Nanobody recognition of a RelE/ParE family toxin

The target was a type II toxin-antitoxin system RelE/ParE family toxin from Desulfovibrionales.

Target sequence: MAGDDAAWAVGFTRRAEEDLRGIFAFLSENDGPDIAEAILEKFVRARDSLKELPDRGRIPPELQRVNILSYREIQVAPYRVIYQVNKAAREVYIHVVADGRRNFTELLRERLLMPPVSG

Starting nanobody, numbered sequentially along its chain: QVQLVESGGGLVQAGGSLRLSCAASGSIGSWSVIGWYRQAPGKQRELVATIDSDGITSYADSVKGRFTISRDNAKNTVYLQMNSLKPEDTAVYYCRHYVLSSRGLSGYWGQGTQVTVSS

Folding the sequences together gives this model.
């Protein structure tokens, strides 16, 4: 299949890496190693799906409402995974991984729309 | 790109001890989680213990107090010290390494090492 040689590179921003580390630590301490490992496996599968279908996610409603159309979302329940596709470079970057029950309007504004904080 | 080599399995009398090693080669990434799994004949594979890059550990209830997972960062090797072994611990033991890097989250399996505990 021609897509295998053209598979997309999928990475995590530094902030998204911190998100994933925090989720794993929390689940390990509060829900046990089986649940924490199972969520890591789901994120591996989600990453693999984006290598094949980078455009599969919807535009986050919180961003669509303010006419920001450059980000997409997939779900790894209960988490929302916010990413951006750079078609010229054939790259996907995951920017946010967070529990979907949080206030995403404020979270996405802070993480995606404000200037980066030093350090 | 990570290759995993398990070692240290073998035959041991009940009440004895073994130390399993999982040596990783290749790119380590910014964060990783290593888990030990075991599978006895006719049973489902079960998680035994995990350790991450920050030293956070978790254990299955069936091995708490008897098994200790540890990490030697200089050798890029994770150990499973198994004390007070019981015939029920007989299984093939596998390590699985989740690696988070700029290329995303990837999971790797080792080939497994047999542990046999005779009564």

All structures and binding outcomes here were computed, with no experimental measurements behind them.

1. D52E with S101L scored below the starting nanobody, which remained the reference. Its Asp52 in CDR2 had only grazed target Phe24, as Ser101 in CDR3 had grazed target Glu17. The design with these larger side chains could not be placed reliably, leaving the loss unexplained.

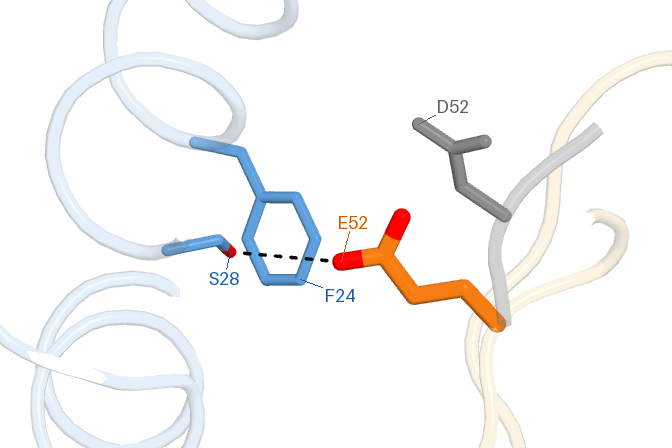
D52E is shown near target Phe24 and Ser28, with the old side chain gray, the new one orange and target residues blue. Throughout, dashed lines are the polar contacts of just the one model drawn; the text goes by what most predictions agree on, which may be fewer bonds.

2. L100Y was predicted to impair binding. Leu100 in CDR3 had nestled against target Phe12, Glu17 and Leu20. A rigid tyrosine ring may have been too bulky there, although no dependable pose emerged to support this.

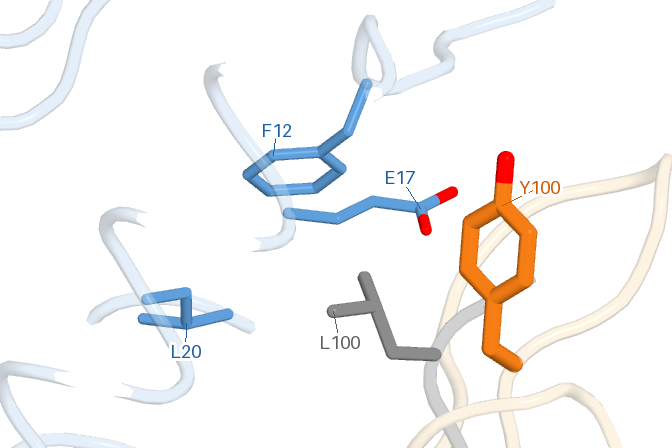
L100Y is overlaid on the earlier pose beside target Phe12, Glu17 and Leu20.

3. T50I scored far above the reference and replaced it. Thr50 in CDR2 had scarcely reached target Pro33, whereas isoleucine packed against both target Pro33 and Phe24. Exchanging a hydroxyl for hydrocarbon while keeping the branched shape probably suited these nonpolar rings. The nanobody's Asp52 also settled against target Phe24, and its Trp31 reached target Leu20.

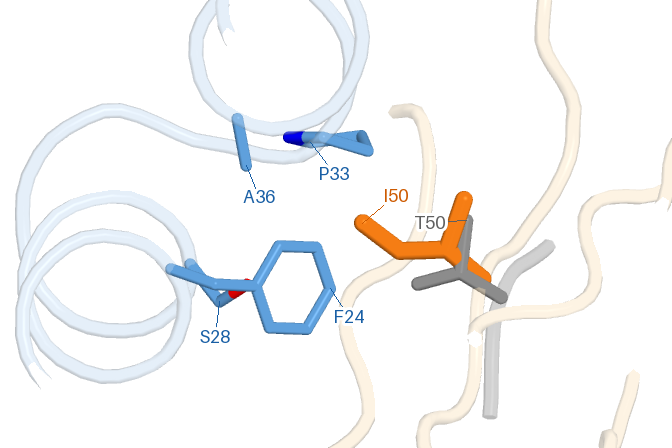
T50I is shown with target Phe24, Ser28, Pro33 and Ala36.

4. For D54Y with G107A, the predicted effect was positive, and both were kept. In CDR2, Asp54's salt bridge to target Arg21 gave way to tyrosine packing, a common way for aromatic rings to engage arginine. Position 107 in CDR3 only brushed target Val44 before and after. The visible change lay at position 54, but neither mutation was tested alone.

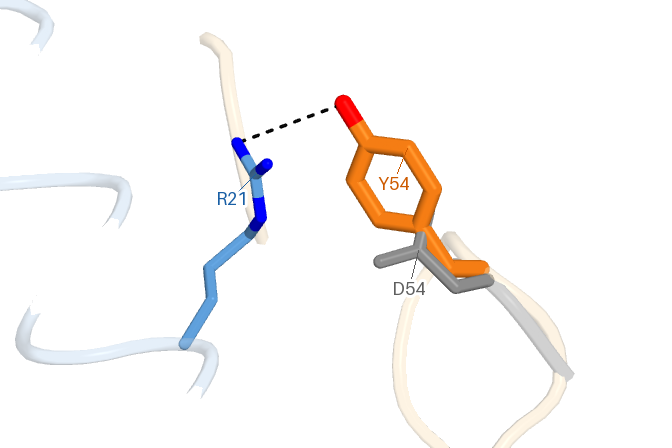
D54Y is shown beside target Arg21.

5. W31I with L105V scored far below the reference. Trp31 in CDR1 had spanned target Leu20, Arg21, Phe24 and Leu40; isoleucine held no lasting contact, and the pose moved. Val105 in CDR3 preserved leucine's contacts with target Leu40, Phe43 and Val44. Losing the broad indole ring was a plausible cause, though the shorter valine may have contributed.

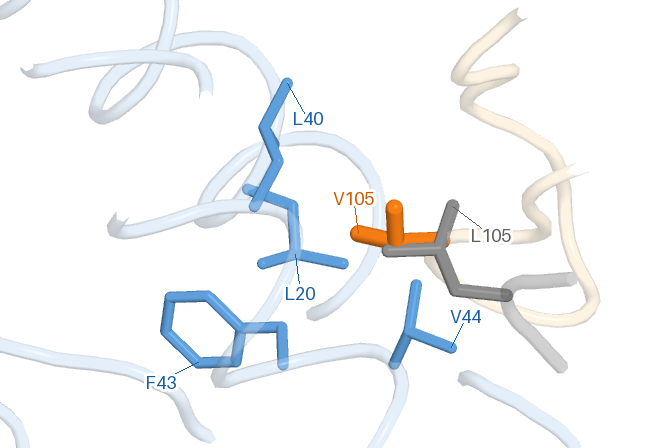
L105V is shown among target Leu20, Leu40, Phe43 and Val44.

6. L100N, L105F and S106A, all in CDR3, were together predicted to improve binding and were carried forward. Asn100 kept leucine's packing against target Phe12 and added hydrogen bonds to that residue's backbone and to target Glu17. Phe105 still met target Phe43 and Val44 but exchanged Leu40 for Phe12. Its backbone formed hydrogen bonds with target Val10 and Arg47, roles previously filled by the nanobody's Gly104 and Arg103. Ala106 gave up serine's hydrogen bond to target Arg47, so the gain seemed to reflect a better fit of the loop as a whole.

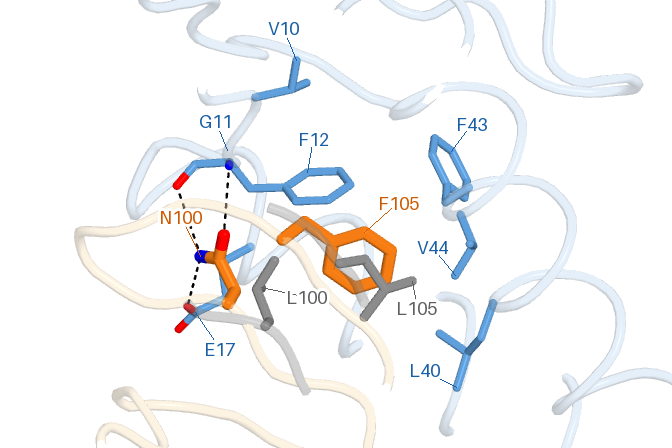
L105F and L100N are shown with target Val10, Phe12, Glu17, Phe43 and Val44.

7. W31F, Y98F and F105M had a strongly negative predicted effect. Phe31 no longer reached target Phe24, Phe98 in CDR3 lacked tyrosine's hydrogen bonds to target Glu37 and Glu41, and Met105 lost contact with target Val10 and Phe43. The pose also changed, and the cost could not be assigned to one mutation.

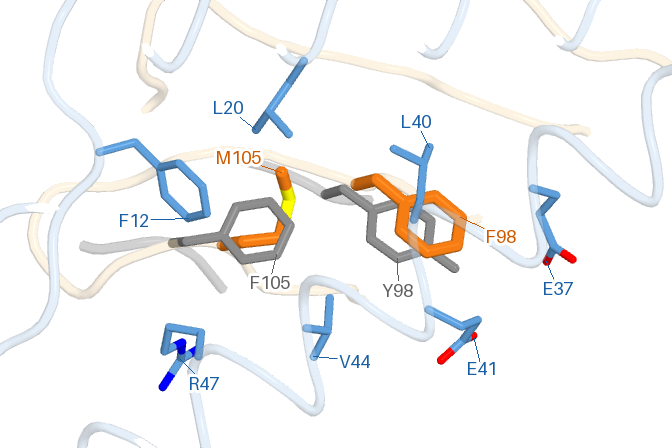
F105M and Y98F are shown with target Phe12, Glu37, Leu40, Glu41, Val44 and Arg47.

8. The design carrying D52W, Y54L and F105D scored far below the reference and had no reliable pose. Asp52 had rested against target Phe24, and Tyr54 against target Arg21. Placing a carboxylate where Phe105 had met target Phe12, Phe43 and Val44 was probably costly, since burying a charge strips away its water, but the CDR2 mutations could also have mattered.

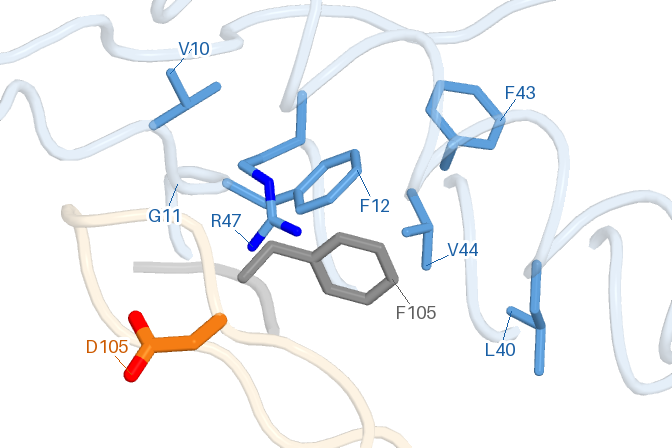
F105D is overlaid on the earlier pose near target Val10, Phe12, Phe43 and Val44.

9. Y98R was predicted to impair binding severely. Arginine formed salt bridges with target Glu37 and Glu41 but lost tyrosine's packing against them and against target Val44. The nanobody's framework Tyr37 also let go of target Glu37, and its Asn100 lost the bond to the target backbone. Complementary charge apparently could not make up for the ring and the surrounding contacts.

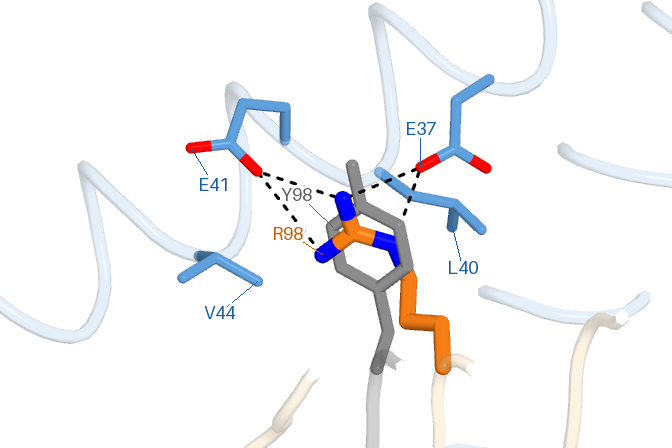
Y98R is shown with target Glu37, Leu40, Glu41 and Val44.

10. F105W scored about level with the reference and was not adopted. Tryptophan kept phenylalanine's contacts, reached target Leu20 and Leu40, and hydrogen-bonded to the latter's backbone, while the nanobody's Tyr98 lost packing against target Glu41. The site seemed to accept a larger aromatic ring without rewarding it.

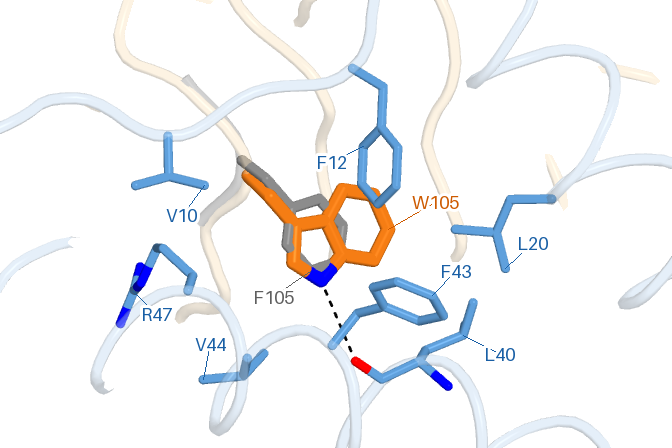
F105W is shown among target Phe12, Leu20, Leu40, Phe43 and Val44.

11. With S30L, Y54M and R96L, the predicted effect was strongly negative. The mutations removed the groups behind a hydrogen bond from CDR1 Ser30 to target Glu17, Tyr54's packing against target Arg21, and a salt bridge from CDR3 Arg96 to target Glu41. Any of these could have mattered, and the new contacts could not be modelled with confidence.

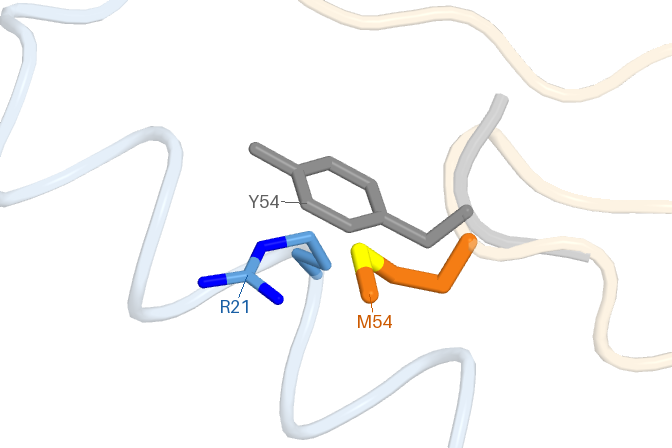
Y54M is overlaid on the earlier pose beside target Arg21.

12. Y54F left predicted binding essentially unchanged, and tyrosine stayed. Either ring lay against target Arg21, suggesting that the hydroxyl added little.

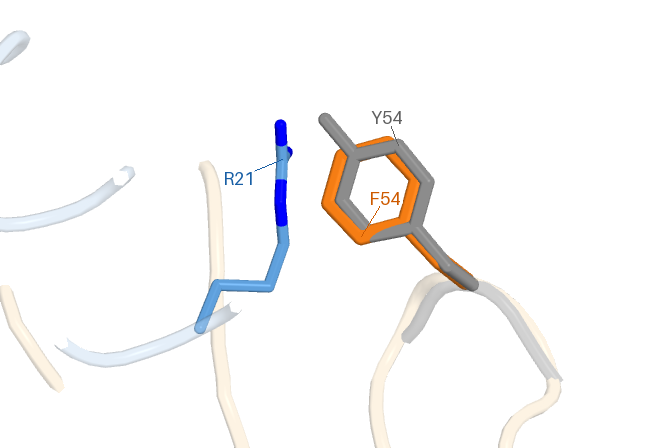
Y54F is shown beside target Arg21.

13. Y54D with N100L, restoring two starting residues, scored below the reference. Asp54 traded ring packing for its former salt bridge with target Arg21. Leu100 packed against target Phe12, Glu17 and Leu20 but could not supply asparagine's hydrogen bonds, and the nanobody's Phe105 lost its backbone bond with target Val10. This supported Tyr54 and Asn100 as a pair without separating their contributions.

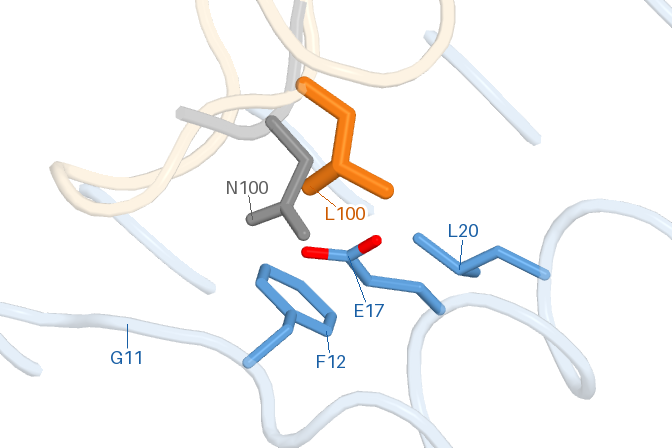
N100L is shown with target Gly11, Phe12, Glu17 and Leu20.

14. The reversions I50T, N100L and F105L were predicted to impair binding greatly. They took away the isoleucine packed against target Phe24 and Pro33, along with the amide and ring beside target Phe12. No trustworthy pose remained, but the result agreed with the gains in designs 3 and 6.

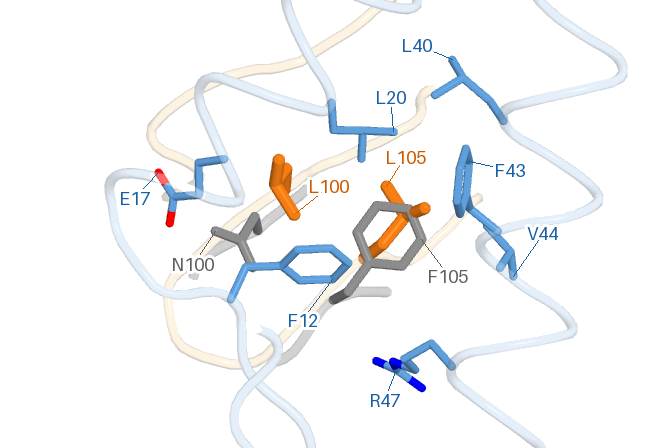
F105L and N100L are shown with target Phe12, Glu17, Leu20, Phe43 and Val44.

15. S30N with R96N scored far below the reference, and its placement was uncertain. Asparagine might have replaced Ser30's hydrogen bond to target Glu17, but it was too short and lacked the charge to reproduce Arg96's salt bridge with target Glu41. As in design 11, both positions changed at once, so neither could be singled out.

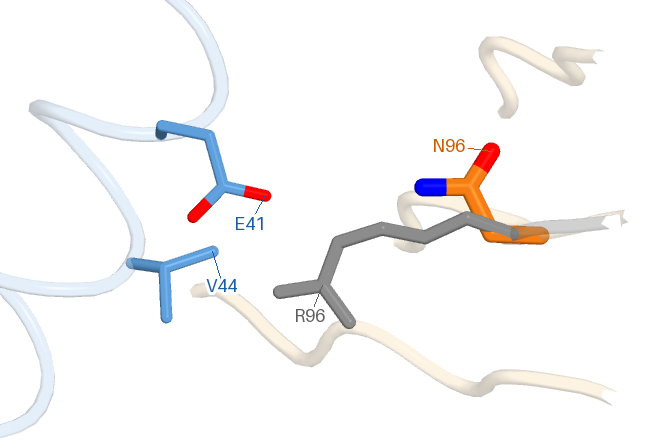
R96N is overlaid on the earlier pose near target Glu41 and Val44.

16. For Y98F, the predicted effect was about neutral, and the reference stood. Phenylalanine lost the hydrogen bonds to target Glu37 and Glu41 yet still packed against target Glu37, Leu40 and Val44. Set beside design 9, this suggested that the ring mattered more than the hydroxyl. It also indicated that Y98F alone did not account for design 7.

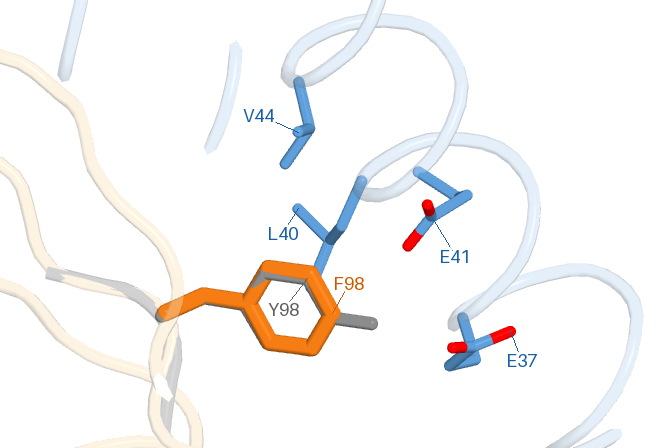
Y98F is shown with target Glu37, Leu40, Glu41 and Val44.

17. Combining Y54S, Y98R and G104K was predicted to impair binding sharply. Ser54 lost hold of target Arg21, and position 104 in CDR3 stayed peripheral, skimming target Arg47 instead of Val10 and Gly11. Arg98 again formed salt bridges while the nanobody's Tyr37 lost target Glu37, a pattern that had already accompanied a large loss with Y98R alone.

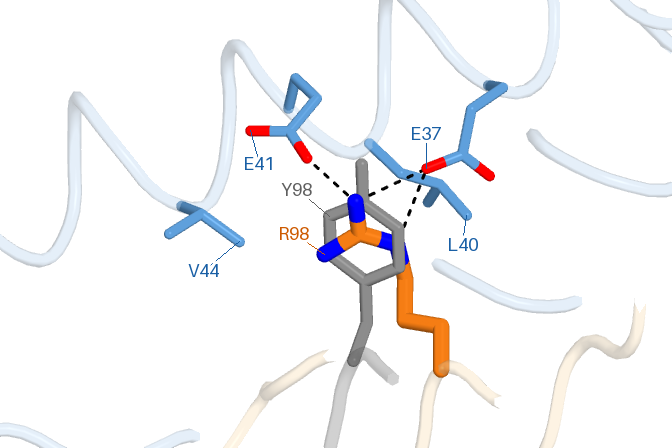
Y98R is shown amid target Glu37, Leu40, Glu41 and Val44.

18. F105G scored far below the reference. Without a side chain, position 105 lost its packing against target Phe12, Phe43 and Val44 and merely grazed target Arg47 and Lys51. The nanobody shifted, and its Asn100 lost the bond to the target backbone, suggesting that the ring had anchored the loop.

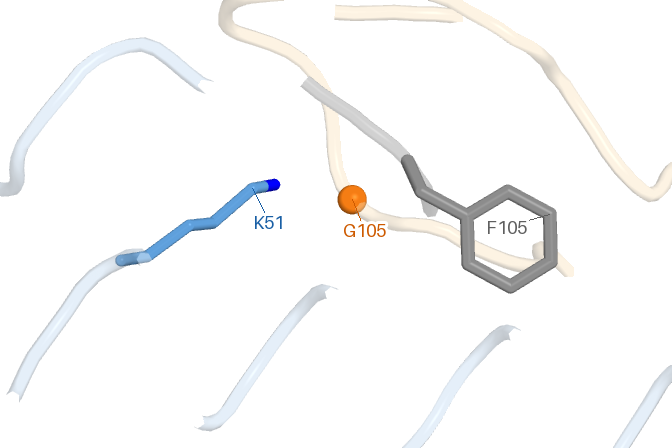
F105G is shown near target Lys51, with the old binder overlaid on the new pose.

19. S58N made no appreciable difference to predicted binding and was not retained. At this CDR2 position, both small polar residues hydrogen-bonded to the backbone of target Ser28 and lay against target Pro33. The remaining packing simply moved from target Ser28 to Gly32.

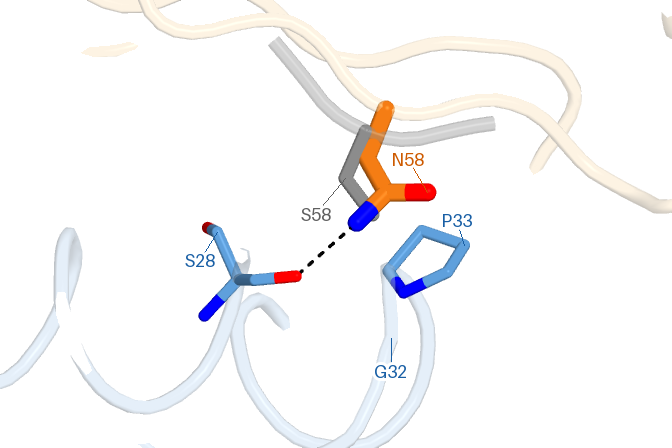
S58N is shown with target Ser28, Gly32 and Pro33.

Design 6 was the best overall, scoring far above the start with a confidently predicted interface. It carried T50I, D54Y, L100N, L105F, S106A and G107A.

Final sequence: QVQLVESGGGLVQAGGSLRLSCAASGSIGSWSVIGWYRQAPGKQRELVAIIDSYGITSYADSVKGRFTISRDNAKNTVYLQMNSLKPEDTAVYYCRHYVNSSRGFAAYWGQGTQVTVSS

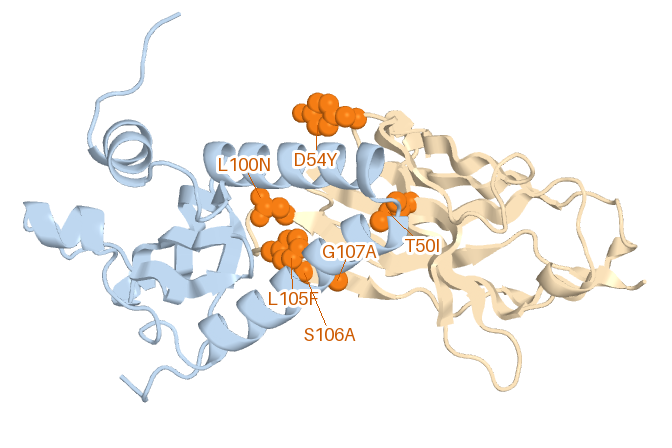
The whole final complex is shown with the target pale blue, the binder pale orange and side chains differing from the start as orange spheres.

For this target, the predictions favored nonpolar and aromatic packing, mostly across its helices. The clearest cases were isoleucine at nanobody position 50, against target Phe24 and Pro33; tyrosine or phenylalanine at 98, against target Glu37, Leu40 and Val44; and phenylalanine or tryptophan at 105, against target Phe12, Phe43 and Val44. Combined mutations gave less direct support to the nanobody's Trp31, a ring at 54 beside target Arg21, and hydrogen-bonding Asn100 beside target Phe12 and Glu17. They likewise favored keeping its Ser30 and Arg96 paired with target Glu17 and Glu41, respectively. Position 58 accepted serine or asparagine.

The predictions disfavored glycine at 105, tyrosine at 100 and arginine at 98, as well as the combinations that shrank Trp31 or put a charge at 105. They gave no consistent reward for extra hydrogen bonds or salt bridges, least of all when these came at the expense of aromatic packing.